The target is the protein component of ribonuclease P from Betaproteobacteria, part of the enzyme that trims precursor tRNAs. The site spans exposed strands and their neighboring helices and loops, mixing hydrophobic patches with many lysines and arginines.

Target sequence: MNFKFPSELRLLKTDDFSSVFNFRKRISGATLVINYRNNPLQYARLGLVVSKKVAKLSVDRNYMRRVLKELFRRNKANFSHLDLVIRPQKPFSHKNFNEIVQEFDMLIGKLKNK

Starting design, a 63-residue minibinder: MLTVEQIEDLYEKFGDDPEFLAAYIMAMIAAGKLDVDLDFPPPTEEQVEEAYKILADFYKKNQ

Co-folded model of the target and the binder:
Amino acid sequence: MNFKFPSELRLLKTDDFSSVFNFRKRISGATLVINYRNNPLQYARLGLVVSKKVAKLSVDRNYMRRVLKELFRRNKANFSHLDLVIRPQKPFSHKNFNEIVQEFDMLIGKLKNK
Amino acid sequence: MLTVEQIEDLYEKFGDDPEFLAAYIMAMIAAGKLDVDLDFPPPTEEQVEEAYKILADFYKKNQ
């Protein structure tokens, strides 16, 4: 049988969590790591991951998620062909906000050429 | 089966490994224990089972 499976079943498998999170393409800066893949959609999909090893306090993790979500929102038109997982490797706070914005902008510039 | 705390401890060592990261996110979403904000569909039971198997392999490497 020459792969007579309905192609819809393969498309569903391709779009499941395991295919989405096996992002082998990676860019990073001093604080942020972005894993990404091409998607067949006309809009970006975002995953934000902030582990307890980065920050023990939930208020600190919530701050970091809010900042990254807002930076993504401001730039989502630049990502219309990508699925992204963004995660900090070390903590940041309002004291580092400008540095994080600058890092995010640099990483965005690299992703635009993909 | 690994606990949430054990999985978080593995993240410190293996968080940059793409196979680990995928399994970690799936398992932690299923457990309802991760600070994760996703636009993606949730993992199936089969994917969660595979994720825990992968995490167990990383746990053995950490010993």
């Amino acid at each position: 049988m020459n792969f007579k499976f309905p192609s819809e079943l393969r498309l569903l498998k391709t779009d499941d969590f395991s295919s989405v999170f096996n992002f082998r393409k990676r860019i990073s800066g001093a604080t942020l790591v972005i894993n990404y893949r091409n998607n067949p959609l006309q809009y970006a999909r975002l995953g934000l991951v902030v582990s307890k090893k980065v920050a023990k306090l939930s208020v600190d993790r919530n701050y970091m998620r809010r900042v990254l979500k807002e930076l993504f929102r401001r730039n989502k038109a630049n990502f219309s062909h990508l699925d992204l997982v963004i995660r900090p490797q070390k903590p940041f706070s309002h004291k580092n906000f400008n540095e994080i914005v600058q890092e995010f902008d640099m990483l965005i510039g690299k992703l635009k050429n993909k | 089966m690994l606990t949430v705390e054990q999985i978080e401890d593995l993240y410190e060592k293996f968080g940059d490994d793409p196979e680990f990261l995928a399994a970690y996110i799936m398992a932690m979403i299923a457990a309802g224990k991760l600070d994760v904000d996703l636009d993606f569909p949730p993992p199936t039971e089969e994917q969660v089972e595979e994720a825990y198997k992968i995490l167990a392999d990383f746990y053995k490497k950490n010993q």

At the start, the binder's second helix rests against target F17, F21 and V49, and an extended stretch pairs its backbone with target L46, L48 and V50. Acidic binder residues form salt bridges around these contacts. Every structure here, and every gain, loss or lack of change, is estimated by computation rather than measured.

## Candidate 1

What happens when the binder receives E8→D in its first helix and G15→Q in the following loop?

Result: The pair is predicted to be tolerated but brings no gain, so the starting design stays. Binder E8 only grazes target S51 and K53, and the shorter aspartate has no lasting contact. Q15 hydrogen-bonds to target R87, as the glycine backbone does. Binder P18 gains contact with target R24 while binder E12 loses its salt bridge to target K53, changes that may offset each other.

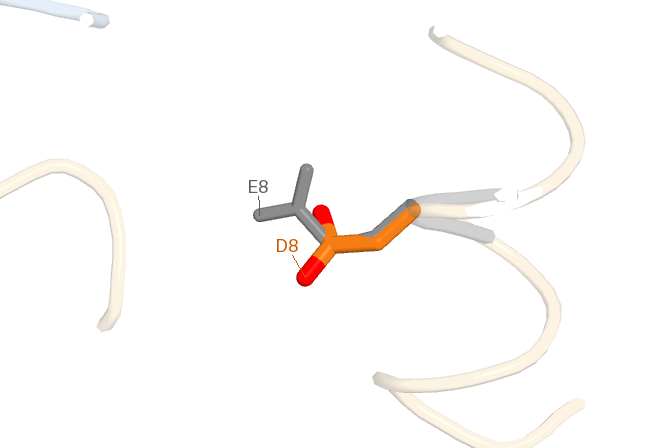
E8→D, with the old side chain in gray overlaid on the new in orange, and no target residue (blue in other close-ups) near enough to draw. These views use one predicted model apiece and draw its polar contacts as dashes; the description keeps to bonds found in a majority of the models.

## Candidate 2

How does the binder fare with V36→W in its short strand and D39→Y just beyond it?

Result: These edits are predicted to be damaging. In the starting design, V36 touches target V49, while D39 lies against target R45 and bonds to the backbone of L46. The variant cannot be placed reliably on the target. Bulky rings may disturb the strand pairing, though neither edit is tested alone.

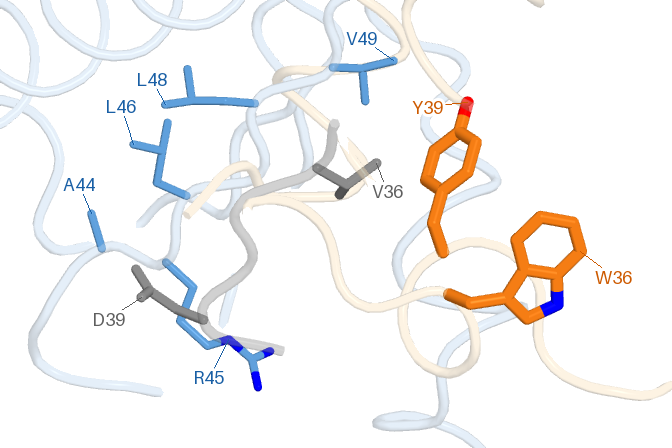
V36→W and D39→Y, laid onto the earlier pose beside target R45, L46, L48 and V49.

## Candidate 3

What follows from D9→L in the first helix and D35→K in the loop before the strand?

Result: The predicted effect is damaging. Binder D9 normally forms a salt bridge with target K53, and D35 forms one with target R61 while lying against R65. No dependable pose emerges for the variant. A plausible cause is the loss of negative charge facing a basic surface, with lysine adding repulsion.

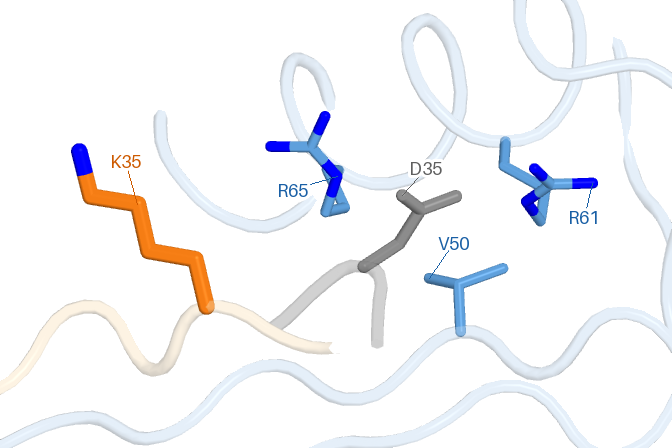
D35→K, laid onto the earlier pose near target V50, R61 and R65.

## Candidate 4

What does A22→L, in the second helix, do on its own?

Result: This single edit is predicted to be damaging. Alanine sits against target F21, whereas the leucine variant has no clear placement. Both side chains are hydrophobic, so size is the likely difficulty: a methyl group may let the helix approach more closely.

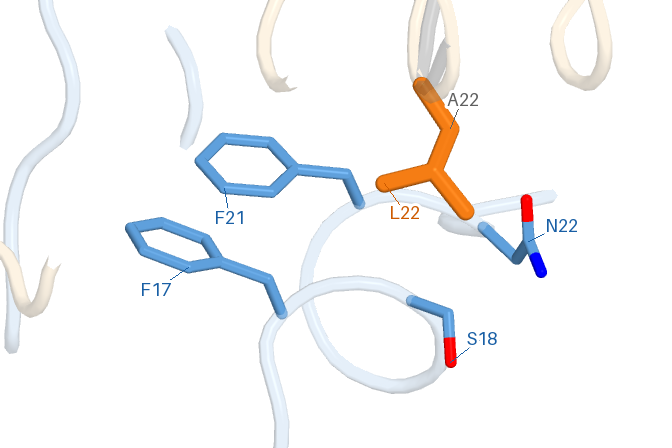
A22→L, laid onto the earlier pose among target F17, S18, F21 and N22.

## Candidate 5

How does the design respond to I25→R, also in the second helix?

Result: Arginine here is predicted to be damaging. Binder I25 nestles against target F21 and V49, and with the edit the binder's position becomes uncertain. Burying a charge in this hydrophobic patch is probably costly, especially on an already positive target.

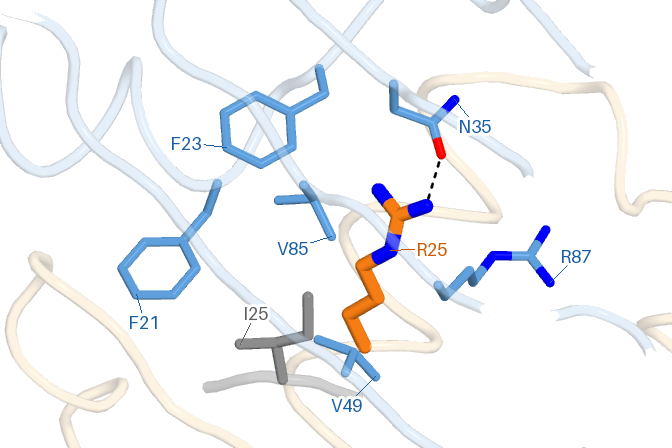
I25→R with target F21, F23, N35, V49, V85 and R87.

## Candidate 6

What is the effect of pairing D9→H in the first helix with L21→V in the second?

Result: The combination is predicted to be damaging. It removes the acid that pairs with target K53 and shortens the leucine that leans on target R87. Valine also suits helices less well than leucine. Either edit could matter, and there is no trustworthy pose to distinguish them.

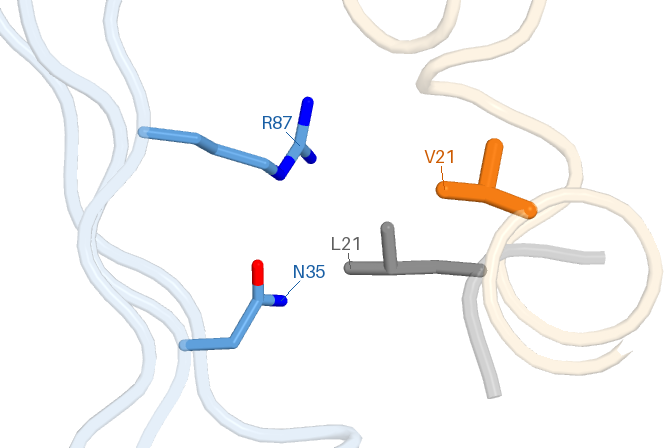
L21→V, laid onto the earlier pose near target N35 and R87.

## Candidate 7

What does G15→I do in the loop between the first two helices?

Result: The edit is predicted to be advantageous, and this becomes the best design so far. Glycine's backbone hydrogen bond to target R87 gives way to isoleucine packing against that residue. Arginine has a hydrocarbon stem and a flat head, which may suit a nonpolar neighbor. Binder P18 also reaches target R24, and binder L21 meets target N35 and V85. These gains apparently outweigh losing the salt bridge from binder E12 to target K53 and the packing of binder D37 against target L48.

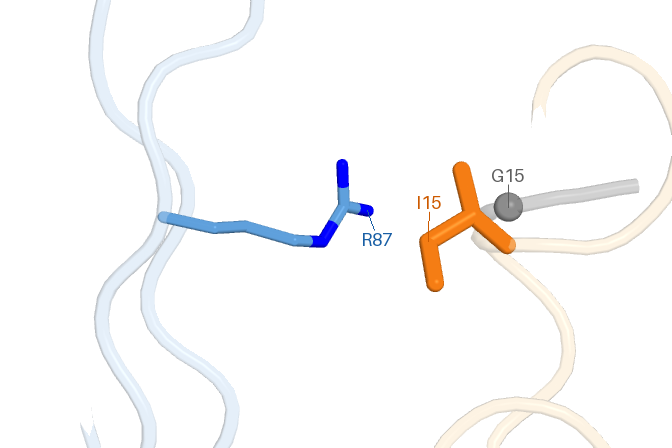
G15→I beside target R87.

## Candidate 8

With I15 carried forward, what comes of L34→P in the loop before the strand and E50→K in the third helix?

Result: Together they are predicted to be strongly advantageous, and both join I15 in the best design so far. P34 keeps the backbone hydrogen bond that leucine makes to target R65. Binder E50 has no stable partner on the target, but K50 lies against target F17. Proline may stiffen the loop, and lysine's long, positive side chain can suit an aromatic ring, but the credit cannot be divided. The gain comes although binder E8 loses a hydrogen bond to target S51 and binder L21 leaves target V85.

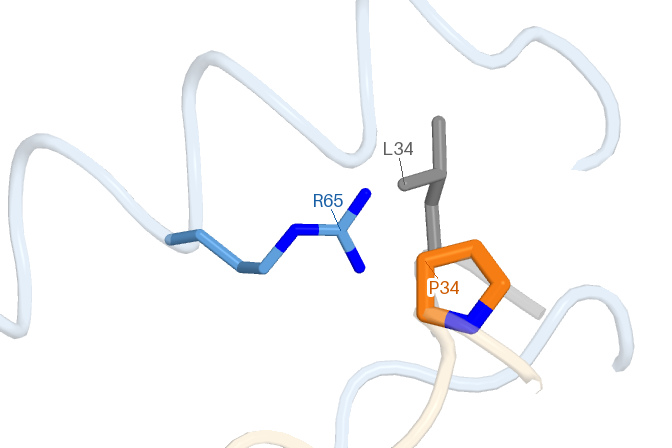
L34→P beside target R65.

## Candidate 9

How do the loop edits I15→V and F40→V affect this design?

Result: They are predicted to be strongly damaging and are not kept. V15 still touches target R87. Binder F40 spreads across target F23, R45 and L46, whereas V40 reaches only R45. Binder D35 also loses its hydrogen bond to the backbone of target K52. The contacts point toward the missing ring, although the smaller residue at position 15 may contribute.

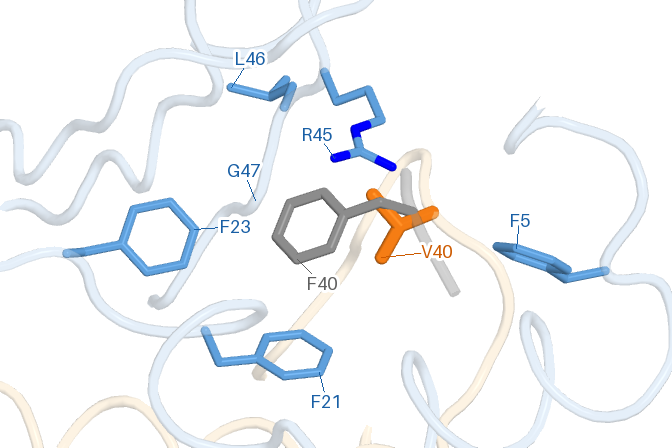
F40→V with target F5, F21, F23, R45, L46 and G47.

## Candidate 10

What happens with D16→K before the second helix and P41→G in the loop after the strand?

Result: This pair is predicted to be damaging. Binder D16 forms salt bridges with target R26 and R87, while K16 offers only a backbone hydrogen bond to R26. Glycine gives up proline's contact with target L12. Charge repulsion and a looser loop are both plausible costs, and new contacts from binder E8 to target S51 and binder T44 to target T14 do not compensate.

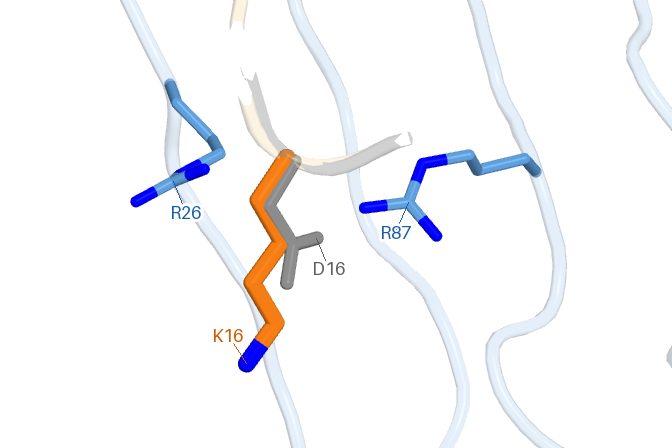
D16→K with target R26 and R87.

## Candidate 11

What do A22→W in the second helix and P43→S in the loop before the third helix change?

Result: The outcome is predicted to be damaging. W22 touches target S18 and V20 in place of alanine's partner, F21. Binder E19 gains contact with target V20, but binder K50 comes away from target F17. Position 43 has no persistent contact either way. As with A22→L, extra bulk may shift the helix, though losing proline could also affect the loop.

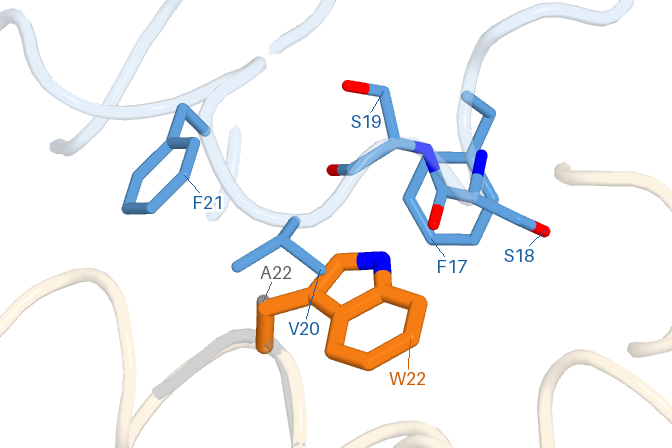
A22→W among target F17, S18, S19, V20 and F21.

## Candidate 12

How does the binder fare with L38→V in the strand and D39→I next to it?

Result: The edits are predicted to be damaging. Binder L38 now only brushes target L46 and G47, and V38 settles against G47. I39 preserves aspartate's packing and backbone pairing with target L46, and binder L21 regains target V85. These contacts do not explain the decline.

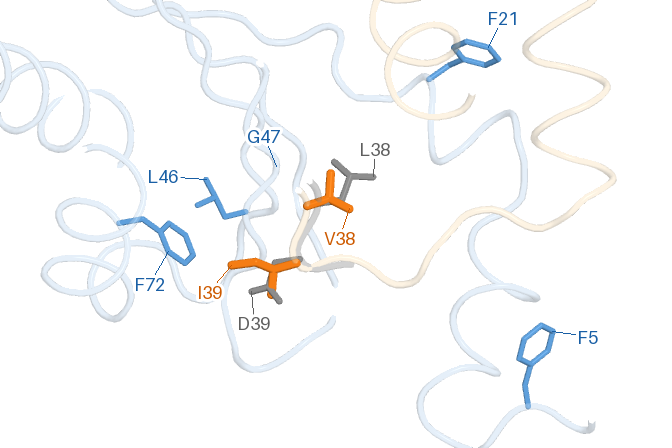
L38→V and D39→I with target F5, F21, L46, G47 and F72.

## Candidate 13

What if the same positions take L38→R and D39→L?

Result: This version is also predicted to be damaging. R38 hardly reaches target L46. L39 touches target F23, R45, L46 and G47 but lacks aspartate's backbone bond to L46. Binder F40 loses target L46 too, and binder D35 trades its bond to target K52 for a salt bridge with R65. Broader packing seems a poor substitute for strand pairing, and the more positive charge may add to the cost.

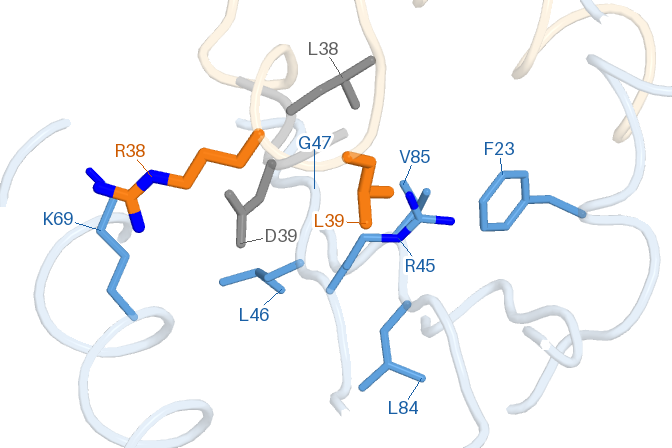
L38→R and D39→L with target F23, R45, L46, G47 and K69.

## Candidate 14

What is the effect of E8→D in the first helix with E45→R in the third?

Result: Both together are predicted to be tolerated, leaving the best design so far unchanged. Either acid at binder position 8 only skims target K53, and neither residue at position 45 holds a target contact. The charge reversal probably matters little because it lies outside the interface.

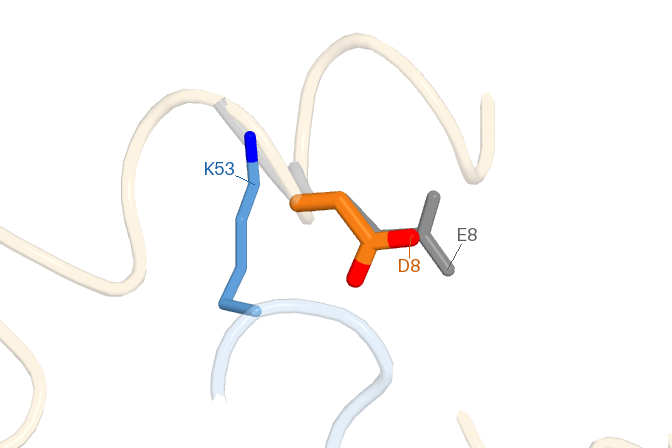
E8→D near target K53.

## Candidate 15

What follows from D16→L before the second helix and A51→T in the third?

Result: The pair is predicted to be strongly damaging. L16 replaces aspartate's salt bridges to target R26 and R87 with a backbone hydrogen bond to R26, while T51, like alanine, makes only glancing contact with target F17. Binder D35 loses target S51 and K52, and binder F40 loses target L46 while gaining D83. Taken with D16→K, this suggests that the acid matters, although neither edit is tested alone.

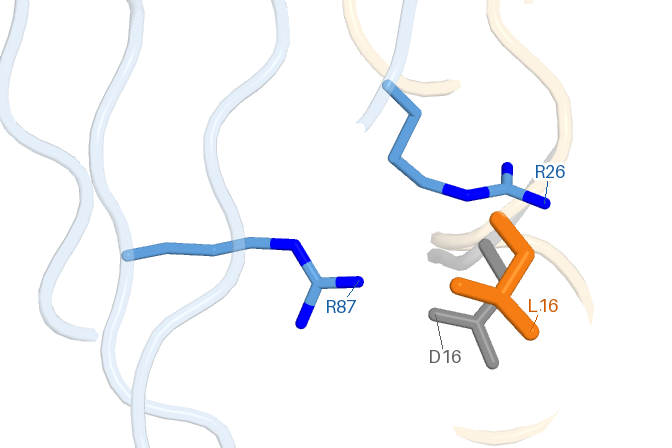
D16→L with target R26 and R87.

## Candidate 16

How does the design respond to L38→F in the strand and the adjacent D39→A?

Result: These edits are predicted to be damaging. F38 rests against target G47 and V85, a fuller contact than leucine makes, and binder E8 gains a hydrogen bond to target S51. A39 retains the backbone bond to target L46 but loses the packing there. Every replacement of D39 removes negative charge near a basic surface, a possible shared cost, but each comes with another edit.

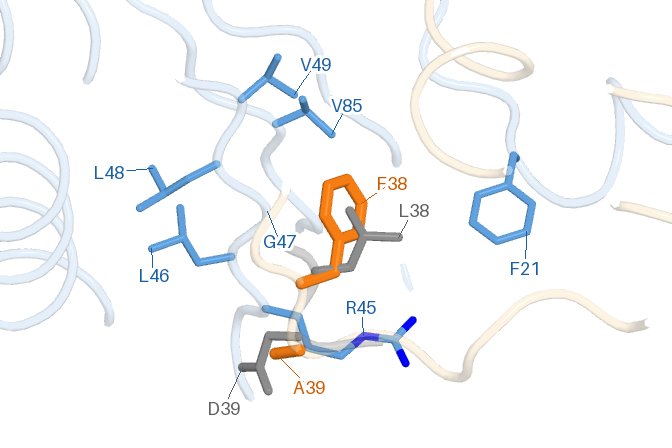
L38→F and D39→A with target F21, R45, L46, G47 and V85.

## The best design

Candidate 8 is the best overall. It carries G15→I, L34→P and E50→K, which together are predicted to be strongly advantageous relative to the start, and its interface is modelled with confidence.

Final sequence: MLTVEQIEDLYEKFIDDPEFLAAYIMAMIAAGKPDVDLDFPPPTEEQVEKAYKILADFYKKNQ

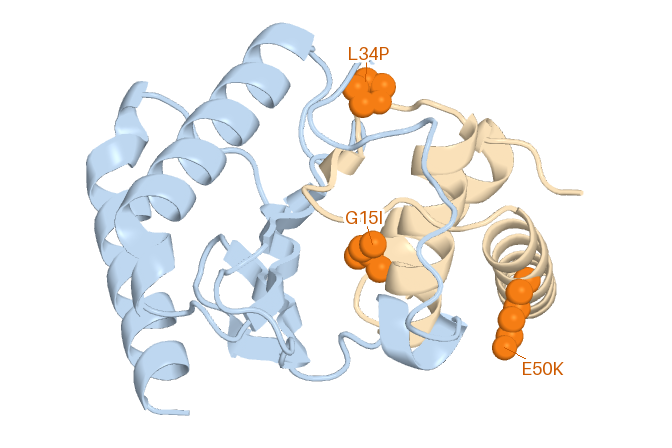
The whole final complex, with the target in pale blue, the binder in pale orange and the side chains changed by G15→I, L34→P and E50→K as orange spheres.

## What this target wants from a binder

The predictions favor a binder that pairs with the target's exposed strand and covers the hydrophobic surface beside it. The backbones of binder D35, D37 and D39 bond to target V50, L48 and L46, with proline at binder position 34 leading into this stretch. The preferred side chains are small at position 22, against target F21, and nonpolar at position 25, against target V49 and V85. Isoleucine at position 15, against target R87, is the only gain traced to a single edit. Paired edits also support an aromatic ring at position 40, across target F23, R45 and L46, and lysine at position 50, beside target F17.

Around this core, the predictions favor acids facing the target's basic residues: binder D16 with target R26 and R87, binder D9 with target K53, and binder D37 with target K69. They argue against enlarging binder A22 or placing arginine at position 25 and, less directly, against shrinking F40 or replacing the aspartates at positions 9, 16, 35 and 39. Binder positions 8 and 45, at or beyond the edge of the interface, appear to leave more room for change.